Engineer: The target is a PqqD family protein from Paenibacillus.

Target sequence: MMYKLNARDFGWNKIDEDFVVFTMTDEKYHVFNETAKDLFEFIHVHEGCSIDDINNYFKQNYEIENQEQLSQDIKILLEQMQQIGMLYEIS

Starting minibinder: MKKRFESLYSPSPFIQTGEVDREYKEEALRLVREEFGDSEESYRLYRYLLQVVAFAEAARKRRKGKKVKVEEIFEEFLRRLQ

A model of the two together, with the target as the first chain:
Amino acid sequence: MMYKLNARDFGWNKIDEDFVVFTMTDEKYHVFNETAKDLFEFIHVHEGCSIDDINNYFKQNYEIENQEQLSQDIKILLEQMQQIGMLYEIS
Amino acid sequence: MKKRFESLYSPSPFIQTGEVDREYKEEALRLVREEFGDSEESYRLYRYLLQVVAFAEAARKRRKGKKVKVEEIFEEFLRRLQ
Repeated sequence: MMYKLNARDFGWNKIDEDFVVFTMTDEKYHVFNETAKDLFEFIHVHEGCSIDDINNYFKQNYEIENQEQLSQDIKILLEQMQQIGMLYEIS
Repeated sequence: MKKRFESLYSPSPFIQTGEVDREYKEEALRLVREEFGDSEESYRLYRYLLQVVAFAEAARKRRKGKKVKVEEIFEEFLRRLQ
């Protein structure tokens, strides 16, 4: 299973310390924390990345206290990005 | 040096969704329609303008700054079209 961005459907900008996404269809804005921004950037650079690719990236680059919590939070974050229309799955 | 993972259970969620104030949307649409008429191209320009307004509003709310000045953003938007 792979995740890709719907690049036509949103814009983004970094404003000072904030990362902000605007979704065209519903005309809403979304402020990303550092973790969400990093996941977005990872998916943006690596077209067709899997959940395993994402988990490995975070394990290598972040302080992780709880590996089960990491996996659950990544799934939740991916679902949030899908729900706002930024992301889609390819089987 | 590793970054700190900010989980869903931290004080701040991963993603905080906001809506652009209706007043700002109405003003942005009005300004575009007055300048360019009512068309598909005007609606596309409206969405680009609204994107800039949304970024300004997000910054304002996080910094507790002054209200977004849609007319000023629109005037700069027009200057960049020339």

Analyst: Every structure and binding effect discussed here is a computed prediction, not a measurement.

Engineer: What does Lys3Arg+Phe14Met+Val20Thr+Glu57Leu do to the binder?

Analyst: It is predicted to be deleterious. Arg3 keeps lysine's salt bridge to target Asp38, but Met14 gives up the phenylalanine's packing against target Thr35 and Asp73. A flexible chain may fill that site less well than a ring, though the other replacements could contribute.

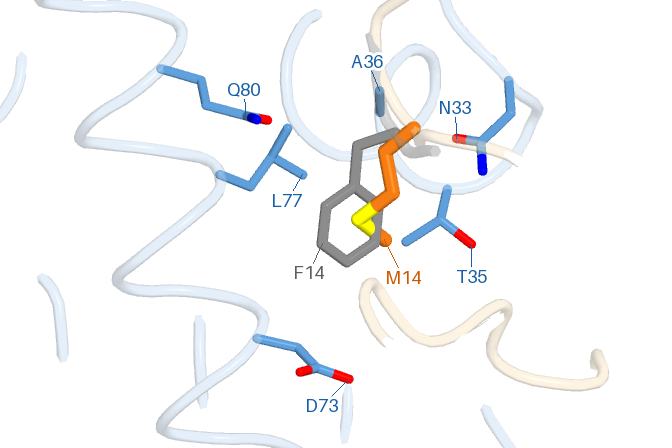
Phe14Met near target Thr35, Asp73 and Leu77, with the old side chain gray, the new one orange and target residues blue. Throughout, dashed lines are the polar contacts of just the one model drawn; the text goes by what most predictions agree on, which may be fewer bonds.

Engineer: And Arg47Leu, in the second helix?

Analyst: The modelled interface improves, making this the best design so far. Arginine forms a salt bridge with target Glu27 and hydrogen-bonds to the Met24 backbone; leucine simply packs against Glu27. Meanwhile, binder Arg44 gains a hydrogen bond to the backbone of target Arg8. The salt bridge may be dispensable because other binder residues already engage Glu27.

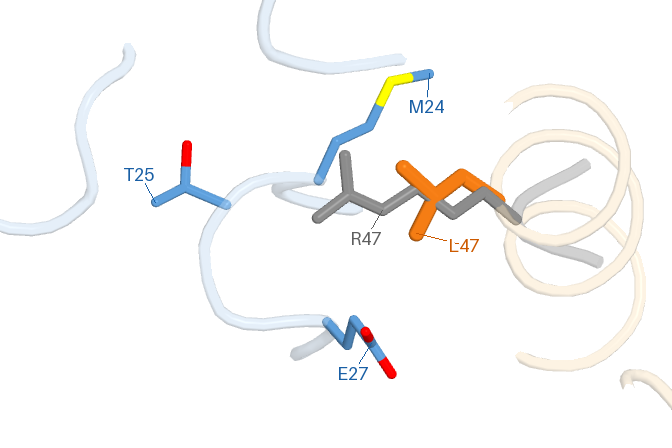
Arg47Leu beside target Met24, Thr25 and Glu27.

Engineer: What about Arg4Val+Arg63Tyr?

Analyst: The pair is predicted to be neutral and is not kept. Position 4 only grazes the target either way. Tyr63 trades a salt bridge with target Asp16 for packing there and a hydrogen bond to Asp18, apparently an even exchange.

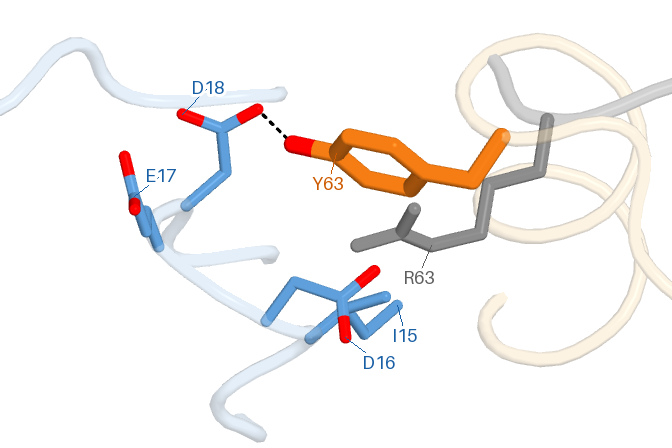
Arg63Tyr beside target Asp16, Glu17 and Asp18.

Engineer: How does Gln16Arg+Gly18Val fare, in the binder's strand?

Analyst: It is predicted to strengthen binding, and both carry forward. The backbone pairing with target Val31 and Tyr29 persists, while Arg16 adds packing on Val31, and Val18 on Tyr29. Valine also suits a strand better than glycine, though neither replacement can be credited alone.

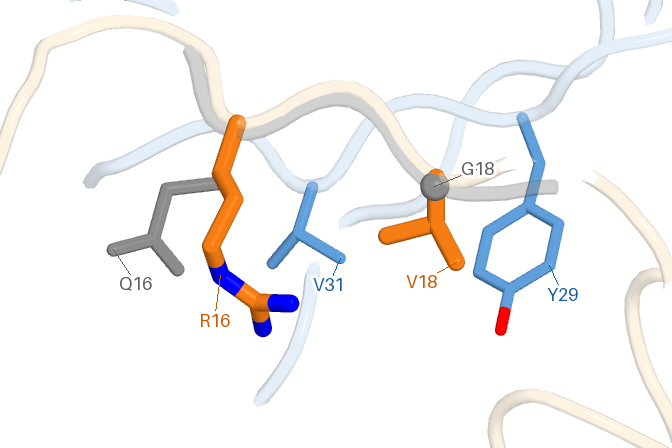
Gln16Arg and Gly18Val against target Val31 and Tyr29.

Engineer: Consider Ser7Lys+Ile15Thr+Tyr43Lys+Ala54Ile.

Analyst: The modelled interface deteriorates. Lys7 gains a salt bridge to target Asp73, and Ile54 keeps alanine's partners. But Thr15 retains only target Phe32, losing His30, Leu77 and Gln80, and Lys43 drops tyrosine's hydrogen bond to Glu27. Smaller, polar threonine probably suits that largely hydrophobic patch poorly.

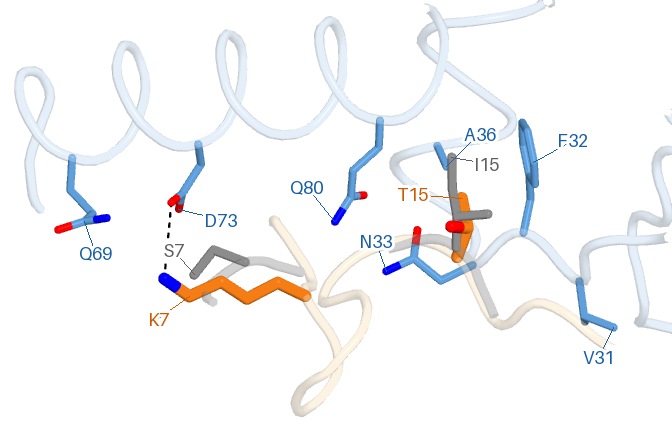
Ile15Thr and Ser7Lys with target Phe32, Asp73 and Gln80.

Engineer: What happens with Arg4Glu+Glu6Gln, in the N-terminal loop?

Analyst: The predicted effect is neutral, so the best design so far stands. Position 4 remains peripheral. Gln6 loses glutamate's hydrogen bonds with target Glu34 and Thr35, perhaps offset by binder Phe5 reaching target Ile64 and binder Pro13 hydrogen-bonding through its backbone to Asn33.

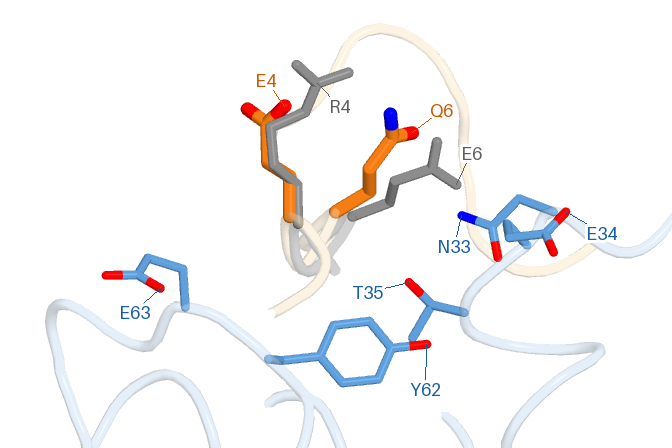
Glu6Gln and Arg4Glu near target Asn33, Glu34, Thr35 and Tyr62.

Engineer: And Arg4Glu+Glu6Gln+Val52Glu+Lys61Arg?

Analyst: This candidate is predicted to be beneficial and becomes the best design so far. Gln6 now hydrogen-bonds with target Asn33, Glu34 and Thr35, and binder Gln51 with the backbone of target Gly11. The first pair alone is neutral, so the added replacements seem to matter. Contacts don't explain how: Glu52 has no lasting partner and Arg61 only brushes target Tyr29.

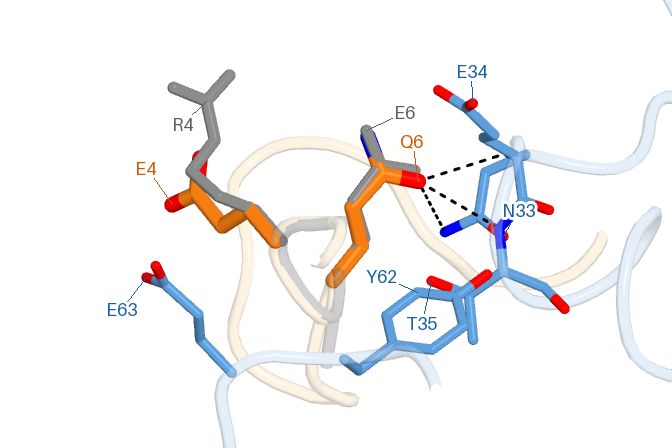
Glu6Gln and Arg4Glu with target Asn33, Glu34, Thr35 and Glu63.

Engineer: What of Ser12Ala+Leu47Ala+Ala54Val+Phe55Leu?

Analyst: It is predicted to weaken binding sharply. Phe55 spans target Trp12, Asn13, Ile15, Val20 and Phe22, whereas leucine reaches only Ile15. Val54 loses target Phe22, and Ala47 shifts from Glu27 to Phe22. Losing the broad aromatic face is a plausible cause, though it isn't isolated.

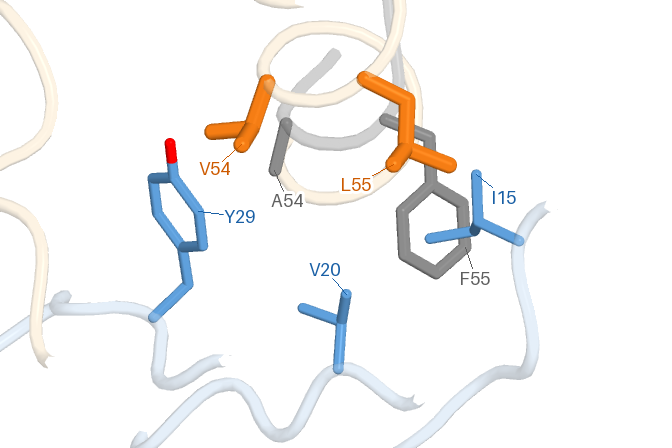
Phe55Leu and Ala54Val near target Ile15, Val20 and Tyr29, with the old binder laid onto the new pose.

Engineer: Does Thr17Ser change anything?

Analyst: It is predicted to be neutral, and threonine stays. Serine loses packing on target Lys28 but keeps the hydrogen bond and packing with His30, suggesting that threonine's methyl group adds little.

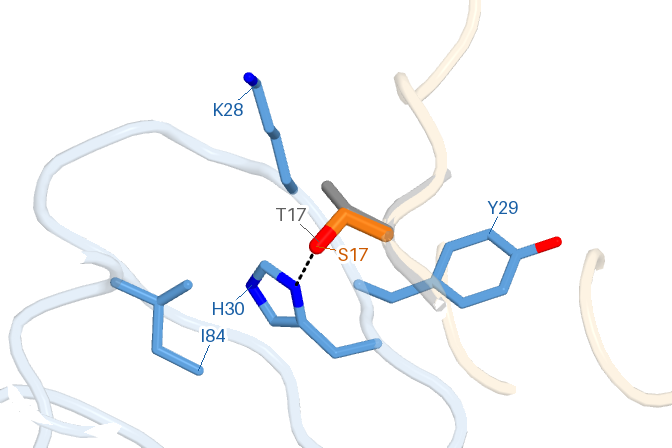
Thr17Ser beside target Lys28 and His30.

Engineer: How about Val20Glu+Leu50Val?

Analyst: The modelled interface deteriorates severely. Leu50 rests on target Phe22 and Glu27; the shorter valine leaves both and meets Tyr29 instead. Glu20 makes only glancing contacts, like the valine before it, but brings negative charge near target Glu27. Binder Glu19 also loses its salt bridge to target Lys28. Either replacement could be responsible.

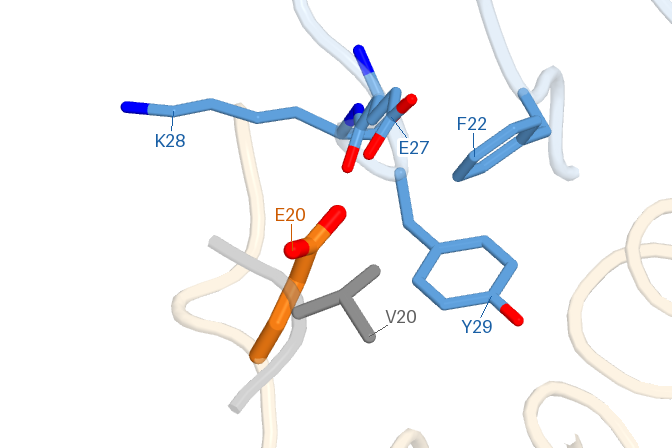
Val20Glu near target Phe22, Glu27, Lys28 and Tyr29.

Engineer: And Phe14Pro+Glu19Leu+Leu47Phe+Ala59Gly?

Analyst: That is predicted to be strongly deleterious. Pro14 keeps target Leu77 and the backbone bond to Asn33, but loses Thr35 and Asp73. Leu19 cannot form the salt bridge to target Lys28, Phe47 moves from Met24 and Glu27 to Phe22 and Tyr29, and Gly59 may loosen the helix. The loss could well be cumulative.

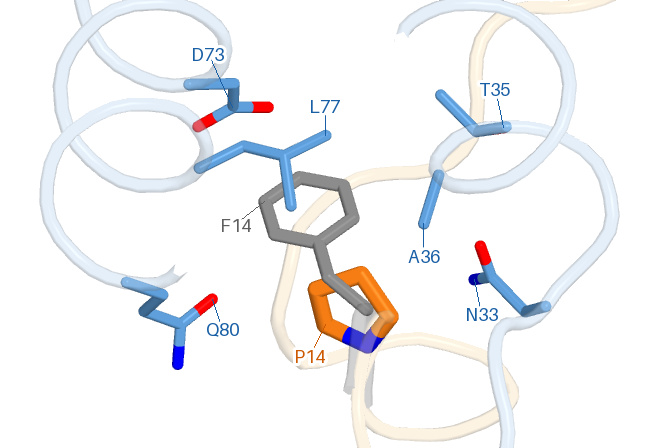
Phe14Pro near target Asn33, Thr35, Asp73 and Leu77.

Engineer: What does Leu8Glu+Arg44Lys do?

Analyst: Predicted binding weakens greatly. Glu8 hydrogen-bonds to target Gln80 but gives up leucine's packing on Ile76 and backbone bond to Asp73. Lys44 loses arginine's hydrogen bond to the backbone of target Arg8. A carboxylate probably fits poorly between hydrophobic Ile76 and acidic Asp73, though both replacements may cost something.

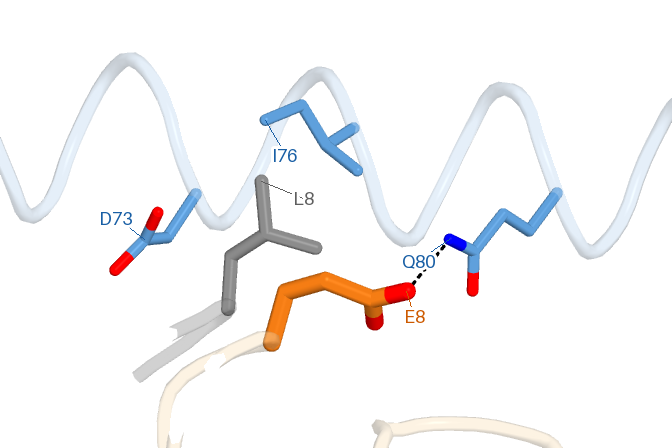
Leu8Glu beside target Asp73, Ile76 and Gln80.

Engineer: What about Ser7Gly+Leu8Pro?

Analyst: The modelled interface improves, and both join the best design so far. Pro8 loses the backbone bond to target Asp73 but packs on both Asp73 and Ile76. Gly7 makes little contact, while binder Gln6 and Ser12 gain backbone hydrogen bonds to target Asn33. Glycine's freedom beside proline's rigidity may settle the loop favorably.

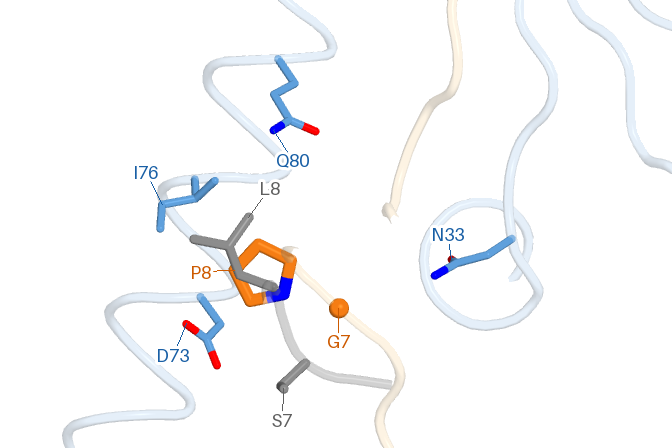
Leu8Pro and Ser7Gly near target Asn33, Asp73 and Ile76.

Engineer: How does Gln6Asn+Arg61Glu compare?

Analyst: It is predicted to be deleterious. Glu61 gains a hydrogen bond to target Tyr29, but the shorter Asn6 keeps only its backbone bond to Thr35, losing Asn33. Binder Ser12 also loses a hydrogen bond to Asn33, so that disturbed network may outweigh the gain.

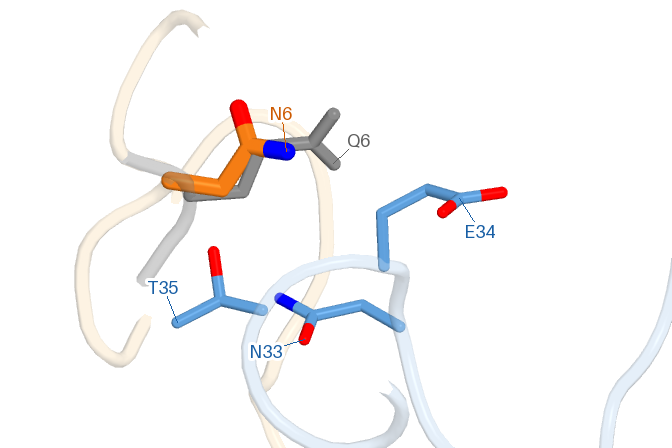
Gln6Asn beside target Asn33, Glu34 and Thr35.

Engineer: And Phe14Tyr?

Analyst: This replacement is predicted to weaken binding. Tyrosine retains most of the ring's packing and adds a hydrogen bond to the backbone of target Asp73, but loses Ile76. Binder Gln6 and Ser12 also lose their bonds to target Asn33. Accommodating the hydroxyl seems to disturb the surrounding loop.

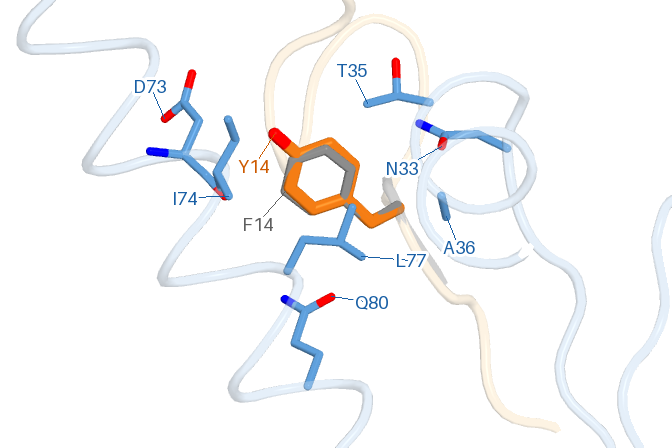
Phe14Tyr among target Asn33, Thr35, Asp73 and Leu77.

Engineer: What comes of Lys25Arg+Arg62Glu?

Analyst: The modelled interface deteriorates. Arg62 forms salt bridges with target Glu17 and Asp18; glutamate removes them and sets like charge beside Asp18. Arg25 still packs on target Glu27 but lacks lysine's salt bridge and hydrogen bond. Both plausibly weaken the electrostatic match.

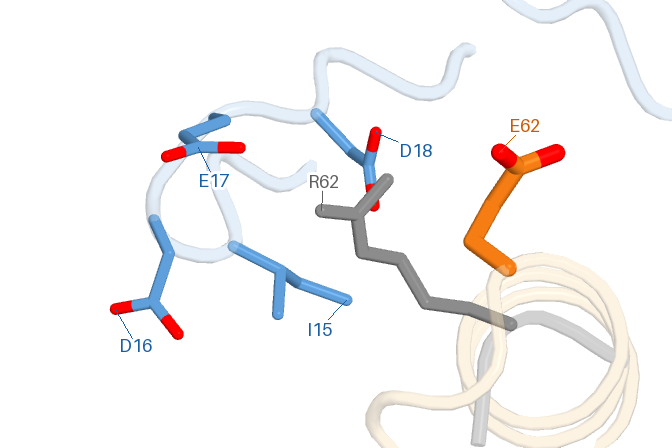
Arg62Glu facing target Asp16, Glu17 and Asp18.

Engineer: Which design is best overall?

Analyst: The one carrying Arg4Glu+Glu6Gln+Ser7Gly+Leu8Pro+Gln16Arg+Gly18Val+Arg47Leu+Val52Glu+Lys61Arg. Its interface is confidently modelled, and it is predicted to bind far better than the start.

Final sequence: MKKEFQGPYSPSPFIRTVEVDREYKEEALRLVREEFGDSEESYRLYLYLLQEVAFAEAARRRRKGKKVKVEEIFEEFLRRLQ

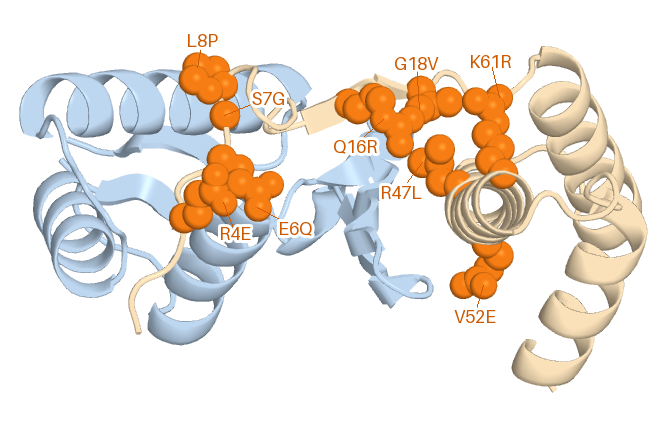
The whole final complex, with the target pale blue, the binder pale orange and side chains that differ from the start as orange spheres.

Engineer: What does this target want from a binder?

Analyst: The predictions favor a strand paired with target Tyr29 and Val31, with side chains such as binder Arg16 and Val18 packing over them, and a hydroxyl at position 17 for target His30. They also favor a loop that hydrogen-bonds to target Asn33.

Against the target's helices, they favor nonpolar binder residues: Pro8 on Ile76, and Phe14 and Ile15 on Leu77, with Phe5 retained throughout. On the target's sheet, they favor binder Leu50 and the broad ring of Phe55 around Phe22, with Leu47 against Met24 and Glu27.

The favored charges are complementary: binder Arg62 at target Glu17 and Asp18, binder Lys25 at target Glu27, and binder Glu19 at target Lys28.

The predictions argue against shrinking the hydrophobic anchors, making binder positions 8, 14 or 15 more polar, or placing acids beside the target's acidic loop, although much of that evidence comes from combined replacements. A new hydrogen bond or salt bridge is no guarantee of a predicted gain when existing contacts are lost with it.